# Minibinder design against an ACT domain-containing protein

The target is an ACT domain-containing protein from a freshwater metagenome.

Target sequence: MRSIGEAKTSYYLNLKVSDESGVLAAISNEFAKHDVSIQAVRQDGEGDAASLIIRTHEAPESRLRATVEALESMTAVREVLGVMRVEGAGA

Starting binder sequence: SRSWEVEIGDPKIIVIFFNLVKGLSKDELEEAKEELREVLKEMAESPEYKSERTAFIIVMLNHFIFLVNQVLEEKEQ

This is the structural model for those sequences.
């Protein structure tokens, strides 16, 4: 029986990021390194900080977790405000 | 503008790209992946990429890299 880490799900991420050019490209490169595709991105920006909300395509949860851990170590990502698993919900 | 949104939804460009890359060798796919990732890295380091249009291209590049990896996984079976 496979572990939970191999089950496919998608994540909704809420990140507090610097509101500067280049931040999304850096984050997207981290997703690409872990073979996770981005389905949608929304940014609500305010001055020197912004909320970046990312919905991923389905991926093995182990890859999603690794991506979040890598994001947490990025200087451009000030904080991972929330991670939510989204399954079968449509949207 | 302080707020923007981008979404990848249309599968036709995905299918076209997928069909194109399926004809590449494993070595060519690995090289394409590295080149696409280099573009993302350059965009991350360059201040000239500031607009919502850049965001759409960035998200599309991420998706293309994902598709290349899908084809590589299929060839390694």
């Amino acid at each position: 029986m496979r572990s939970i880490g191999e089950a496919k799900t998608s994540y909704y991420l809420n990140l507090k990021v610097s509101d500067e050019s280049g931040v999304l490209a850096a984050i997207s490169n981290e997703f690409a390194k872990h073979d996770v595709s981005i389905q949608a991105v929304r940014q609500d920006g305010e001055g020197d900080a912004a909320s970046l909300i990312i919905r991923t395509h389905e991926a093995p949860e182990s890859r999603l977790r690794a991506t979040v851990e890598a994001l947490e170590s990025m200087t451009a990502v000030r904080e991972v405000l929330g991670v939510m698993r989204v399954e079968g919900a449509g949207a | 503008s302080r707020s923007w949104e981008v979404e990848i939804g249309d599968p036709k460009i995905i299918v076209i790209f997928f069909n194109l890359v399926k004809g590449l060798s494993k070595d060519e796919l690995e090289e394409a992946k590295e080149e696409l990732r280099e573009v993302l890295k350059e965009m991350a380091e360059s201040p000239e990429y500031k607009s919502e249009r850049t965001a759409f291209i960035i998200v599309m590049l991420n998706h293309f890299i994902f598709l290349v990896n899908q084809v590589l996984e299929e060839k390694e079976q």

All structures and outcomes here are computed predictions, with no laboratory measurement behind them.

## The binder's first strand, helix 2 and the following loop

The first mutant, p.Arg2His/p.Ala44Val, gives a predicted loss against the starting design. Originally, binder Ala44 rests against Ala25 and Ala26 on a target helix, while binder Arg2 only grazes the target. The mutant cannot be placed reliably. Valine may be too bulky for this close approach between helices, but its effect cannot be separated from that of the histidine.

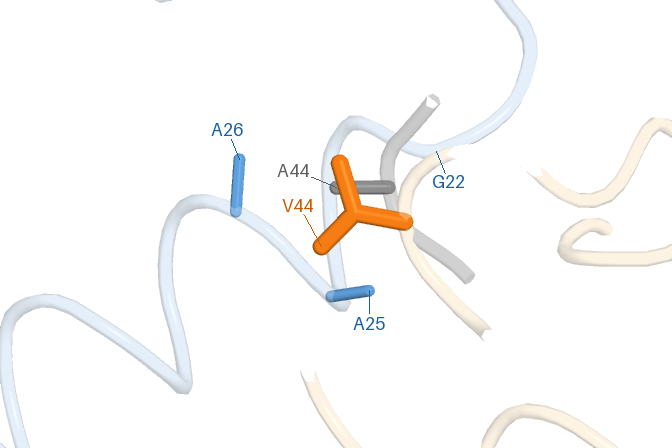
The p.Ala44Val edit, with the old side chain gray, the new one orange and target Gly22, Ala25 and Ala26 blue. Here and below, any dashes link polar atoms that lie close in one sampled model; the description keeps to bonds found in a majority of the models.

With p.Trp4Met/p.Ile65Leu, the predicted loss is large. In the baseline, binder Trp4 lies against target Leu24, Val41, Gln43 and Leu52, and binder Ile65 meets target Ala32. No dependable complex emerges for the mutant. Replacing a broad ring with a flexible chain may remove useful packing, although the leucine could also contribute.

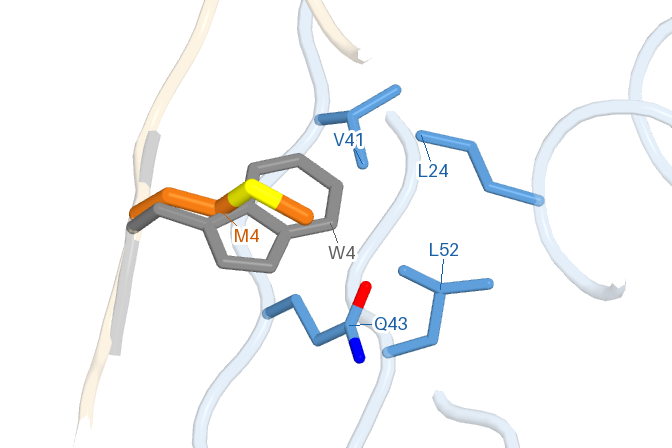
The p.Trp4Met edit among target Leu24, Val41, Gln43 and Leu52.

The mutant p.Trp4Phe/p.Lys50Asn brings a predicted gain and becomes the baseline. Binder Phe4 gives up target Val41 and Leu52 but keeps its packing with Leu24 and Gln43 and its backbone bond to Gln43. Where binder Lys50 leaned on target Ser21, Asn50 hydrogen-bonds to target Gln43 and the Leu24 backbone. The short amide may anchor the loop better, though neither edit is tested alone.

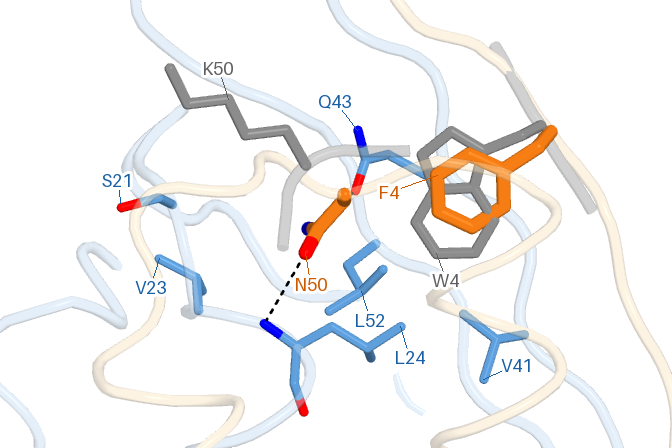
The p.Trp4Phe/p.Lys50Asn edits with target Ser21, Leu24, Val41, Gln43 and Leu52.

## Helix 3 and the flanking contacts

A large predicted gain follows from p.Ser3Asn/p.Asn62His, and both edits are carried forward. Binder Asn3 bonds to the backbone of target Gly45, which serine only brushed. Binder His62 retains the asparagine's bonds to the target Ser28 and Ile38 backbones and drops the one to Val36. It adds bonds to the target's Ser28 side chain and to Ser37, and extends its packing from Ile38 to Ser28, Ala32 and Ser37. A ring that both packs and hydrogen-bonds plausibly suits this partly polar site, though Asn3 may share the credit.

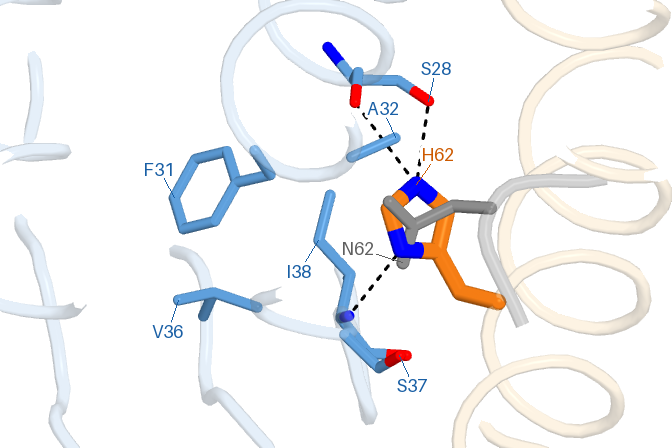
The p.Asn62His edit beside target Ser28, Ala32, Val36, Ser37 and Ile38.

On its own, p.His63Lys causes a large predicted loss. Binder His63 sits against target His57 in the baseline, whereas the mutant has no trustworthy placement. Lysine trades a compact ring for a long, charged chain, but the contacts do not show why that is so costly in this background.

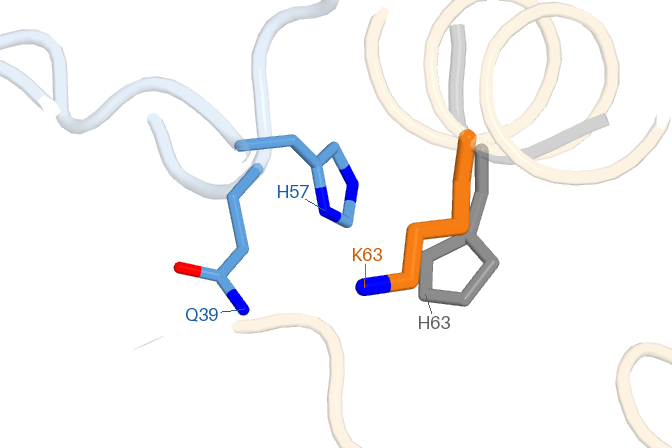
The p.His63Lys edit laid onto the earlier design's pose, near target Gln39 and His57.

Next, p.Tyr49Asp yields a predicted gain and joins the baseline. Both side chains merely skim the target near Ser21, so direct contact does not explain the result. Elsewhere, binder Asn50 gains a bond to the target Val23 backbone and binder Arg2 settles against target Gly45, while binder Phe4 leaves target Leu24. The benefit may come indirectly, from how the loop sits.

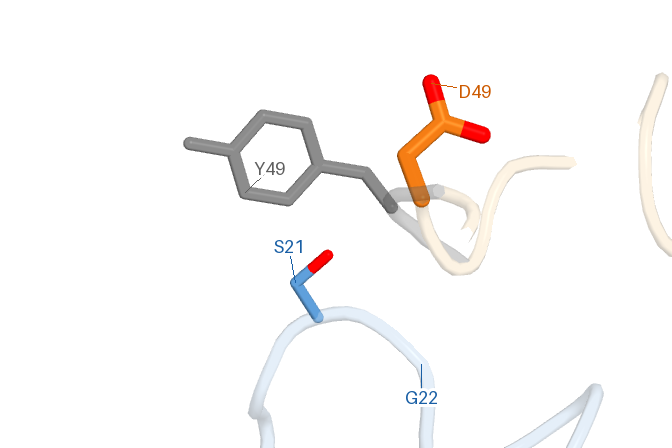
The p.Tyr49Asp edit near target Ser21 and Gly22.

The pair p.Phe66Tyr/p.Asn69Asp leaves the prediction essentially unchanged and is not kept. Either ring at binder position 66 rests on target His57. Binder Asp69 replaces a hydrogen bond to target Asp35 with a nearby like charge, while binder Arg37 gains a salt bridge to that aspartate, perhaps offsetting the repulsion.

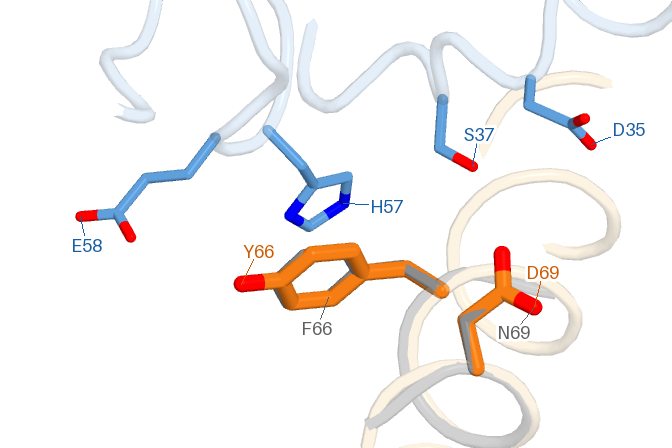
The p.Phe66Tyr/p.Asn69Asp edits with target Asp35, Ser37, His57 and Glu58.

For p.Asn3Ser/p.His62Asn/p.Phe66Tyr/p.Val71Ala, the result is a large predicted loss. Binder Ser3 still bonds to target Gly45, binder Tyr66 still meets target His57, and position 71 has no lasting contact either way. Binder Asn62, however, lacks the histidine's bonds to target Ser28 and its packing against Ala32. That makes position 62 the likeliest cause, although it is not isolated and binder Arg2 also loses contacts.

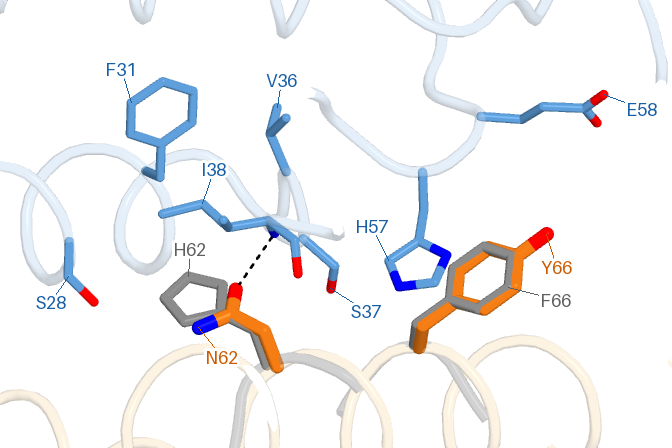
The p.His62Asn/p.Phe66Tyr edits with target Ser28, Ser37, Ile38 and His57.

The single edit p.Arg37Thr is neutral in the prediction, so the baseline stands. Binder Arg37 makes only glancing contact with target Asn29, Ala32 and Lys33, and threonine makes none that persists. The long arginine seems dispensable here.

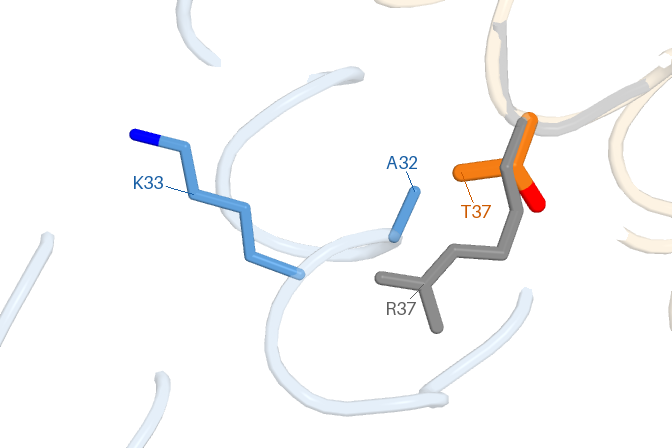
The p.Arg37Thr edit near target Ala32 and Lys33.

Tested alone, p.Phe66Tyr makes no appreciable predicted difference and is set aside. Both rings lie against target His57, suggesting that the added hydroxyl neither helps nor obstructs this contact.

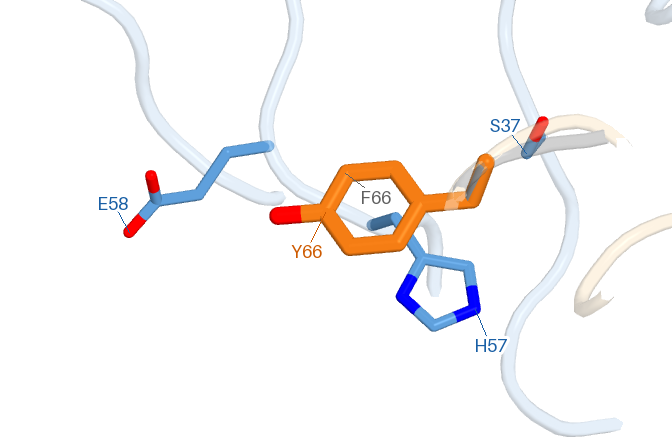
The p.Phe66Tyr edit beside target Ser37, His57 and Glu58.

## The strand pairing and the packing beside it

The mutant p.Glu7Lys/p.Ile65Ser produces a predicted loss. Binder position 7 still touches target Ala40, but its charge is now positive in the vicinity of target Arg55, which may be unfavorable. Binder Ile65 has only marginal contact with the target, as does the serine, though serine is less inclined to form a helix. Binder Arg2 also loses contacts with target Gln43, Gly45 and Gly47. Either edit could be responsible.

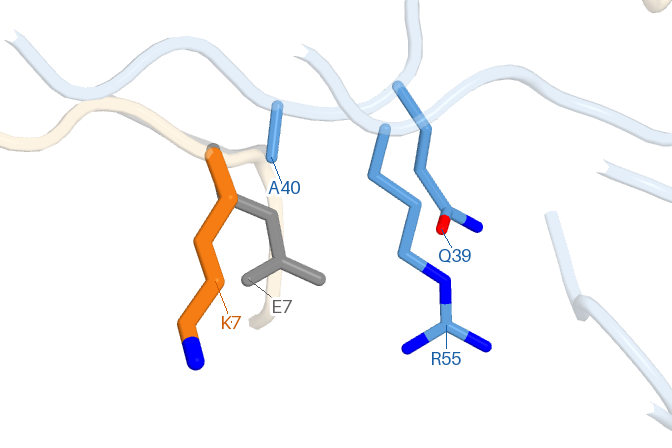
The p.Glu7Lys edit with target Gln39, Ala40 and Arg55.

A predicted loss also comes with p.Phe4Met/p.Ser51Ala. Binder Met4 preserves the backbone bond and packing with target Gln43, while Ala51 gives up the serine's faint contact with target Leu24. Binder Arg2 again loses its contacts with target Gln43, Gly45 and Gly47. Both mutants carrying Met4 fare poorly, which hints that flexibility is unhelpful there, but each includes a second edit.

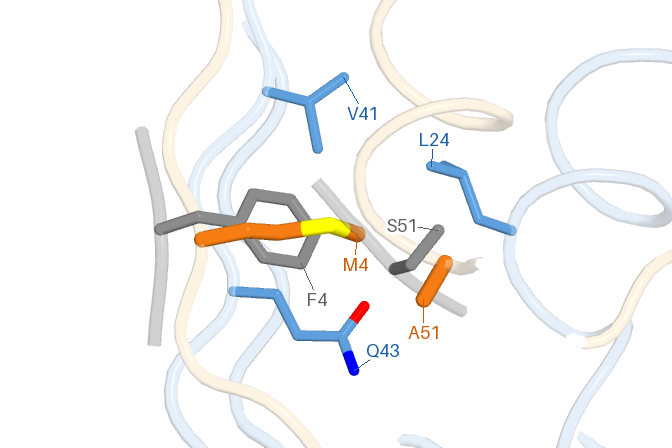
The p.Phe4Met/p.Ser51Ala edits near target Leu24, Val41 and Gln43.

With p.His63Asn/p.Phe66Tyr, the prediction holds level and the baseline stays. Binder Asn63 keeps the packing against target His57 and adds a hydrogen bond to it, while binder Tyr66 reaches target Ser37 as well as His57. Position 63 apparently does not require a ring, and extra contacts need not improve predicted binding.

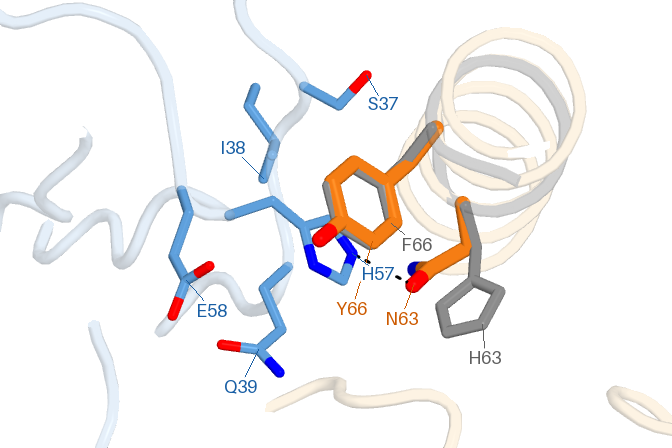
The p.His63Asn/p.Phe66Tyr edits with target Ser37, Gln39 and His57.

Combining p.Asn3Asp/p.Val6Thr/p.Asn50Gly/p.Ile58Lys leads to a large predicted loss. In the baseline, binder Asn3 and Val6 bond to the backbones of target Gly45 and Val41, respectively. Binder Asn50 bonds to the target backbone at Glu20, Val23 and Leu24, and binder Ile58 covers target Leu24, Ala25 and Ser28. Glycine removes the bonding amide, and lysine brings charge to a largely nonpolar patch. Both are plausible causes, but the mutant has no reliable modelled arrangement, and any of its edits may contribute.

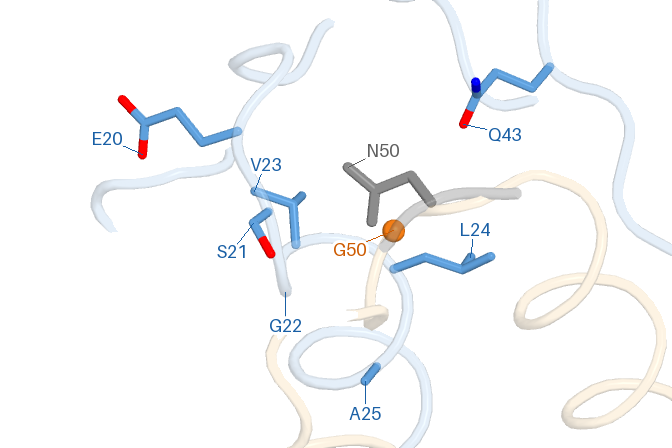
The p.Asn50Gly edit laid onto the earlier design's pose, with target Glu20, Val23, Leu24 and Gln43.

The mutant p.Phe4Tyr/p.Ala55Leu likewise shows a large predicted loss. Binder Tyr4 keeps the backbone bond to target Gln43 but no longer packs against it. Binder Leu55 presses on target Leu24 and Val41, where alanine hardly reached Leu24, and binder Asn50 loses its bond to target Val23. Two enlarged side chains may be crowding the same region and displacing their neighbors.

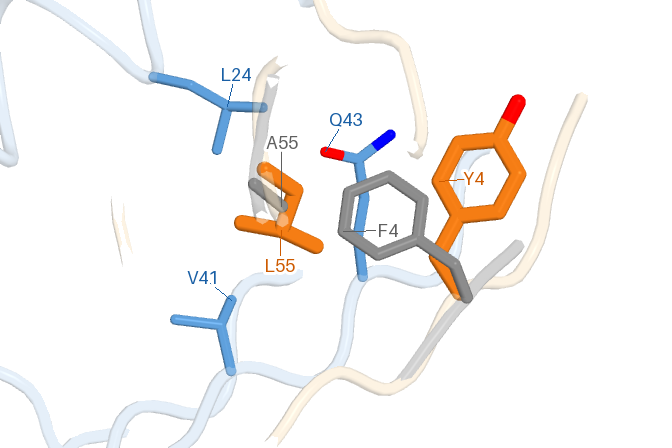
The p.Phe4Tyr/p.Ala55Leu edits around target Leu24, Val41 and Gln43.

## The rim along helices 2 and 3

No clear predicted change results from p.Lys41Ala/p.Glu73Asp, which is not retained. Binder Ala41 bonds through its backbone to target Asn29, which lysine only grazed. Binder Asp73 maintains the glutamate's salt bridge to target Lys8 despite its shorter reach.

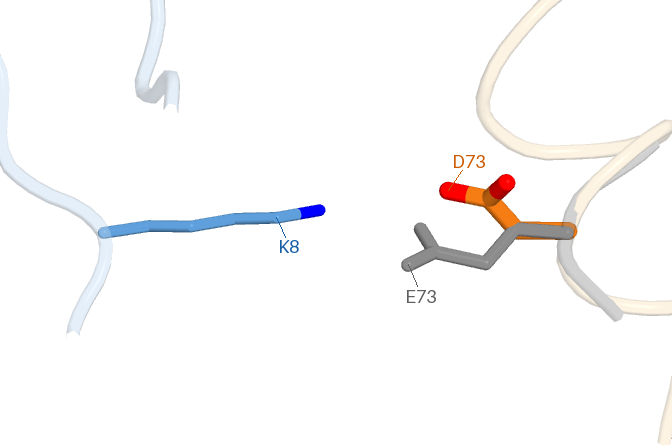
The p.Glu73Asp edit beside target Lys8.

The charge reversal p.Glu73Lys is also neutral in the prediction and leaves the baseline in place. It replaces the salt bridge to target Lys8 with two neighboring positive charges. That bridge therefore seems to contribute little, perhaps because water screens the charges.

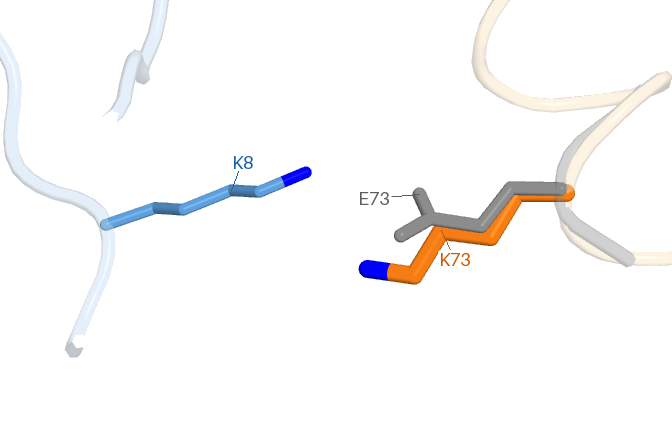
The p.Glu73Lys edit beside target Lys8.

The mutant p.Gly9Lys/p.Pro47Gly/p.His63Lys/p.Phe66Tyr delivers a predicted gain and becomes the baseline. Binder position 9 still has no stable target contact, and Gly47 skims target Ser21 and Gly22 as proline did. Binder Lys63 and Tyr66 rest on target His57 like their predecessors, and binder Ala44 picks up target Ala25. These small changes do not explain the gain. Since p.His63Lys alone caused a large predicted loss, its effect appears to depend on the surrounding sequence, which now includes Asp49 and the accompanying edits.

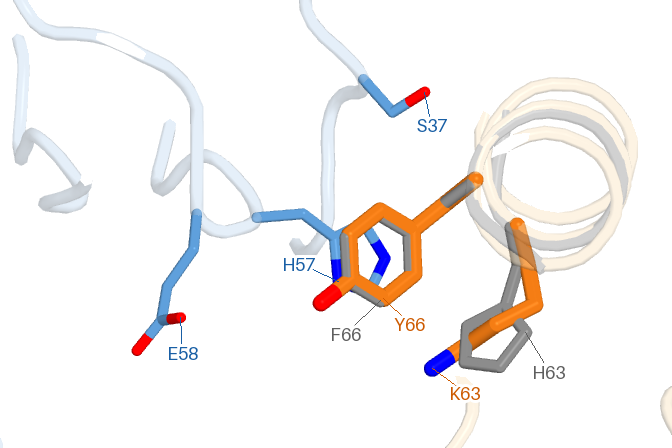
The p.His63Lys/p.Phe66Tyr edits with target Ser37, His57 and Glu58.

For p.Arg37Lys/p.Lys41Tyr, the prediction is about even, and neither edit is adopted. Binder Lys37 keeps the arginine's bond to the target Ala32 backbone, adding packing there and a salt bridge to target Asp35. Binder Tyr41 turns a faint contact with target Asn29 into packing and a backbone hydrogen bond. As before, these helix 2 positions seem tolerant of change without rewarding it.

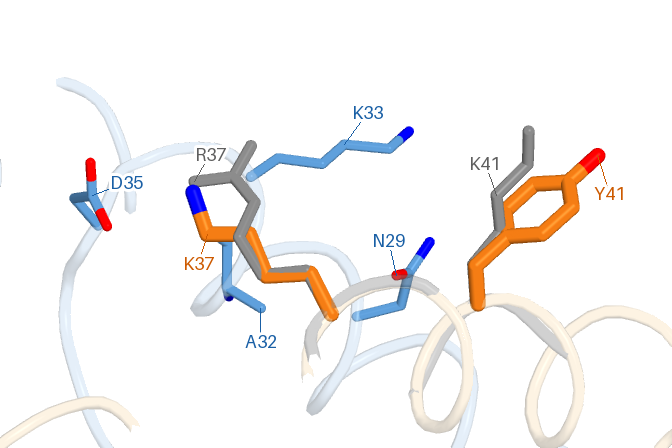
The p.Arg37Lys/p.Lys41Tyr edits with target Asn29, Ala32, Lys33 and Asp35.

## The whole interface

The best design overall carries p.Ser3Asn/p.Trp4Phe/p.Gly9Lys/p.Pro47Gly/p.Tyr49Asp/p.Lys50Asn/p.Asn62His/p.His63Lys/p.Phe66Tyr. It represents a large predicted gain over the start, and its interface is modelled with confidence.

Final binder sequence: SRNFEVEIKDPKIIVIFFNLVKGLSKDELEEAKEELREVLKEMAESGEDNSERTAFIIVMLHKFIYLVNQVLEEKEQ

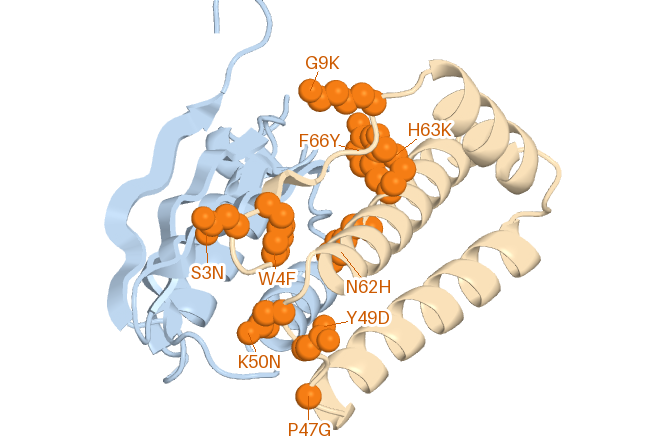
The whole final complex, with the target pale blue, the binder pale orange and side chains that differ from the start as orange spheres.

The predictions favor a binder that hydrogen-bonds extensively to the target's backbone. Binder Phe4 and Val6 pair with the target strand at Gln43 and Val41, and binder Arg2 and Asn3 extend that contact around target Gly45. A short amide at binder position 50 suits the start of the target helix around Val23 and Leu24. Histidine at binder position 62 spans target Ser28 and Ile38, combining hydrogen bonds with packing. The preferences at positions 4, 50 and 62 are inferred from combined edits.

Around these anchors, the favored binder has a small side chain at 44, a hydrophobic one at 58, phenylalanine or tyrosine at 66, and glutamate at 7, which forms a salt bridge with target Arg55. Binder positions 37, 41, 69 and 73 tolerate the substitutions tried, with no predicted benefit.

The predictions argue against returning binder position 62 to asparagine, removing the amide at 50, placing methionine or tyrosine at 4, enlarging 44 or 55, or putting positive charge at 7 or 58, although each of these is seen only alongside other edits. Lysine at 63 is accepted in one background and strongly disfavored in another, so it needs checking whenever the rest of the binder changes.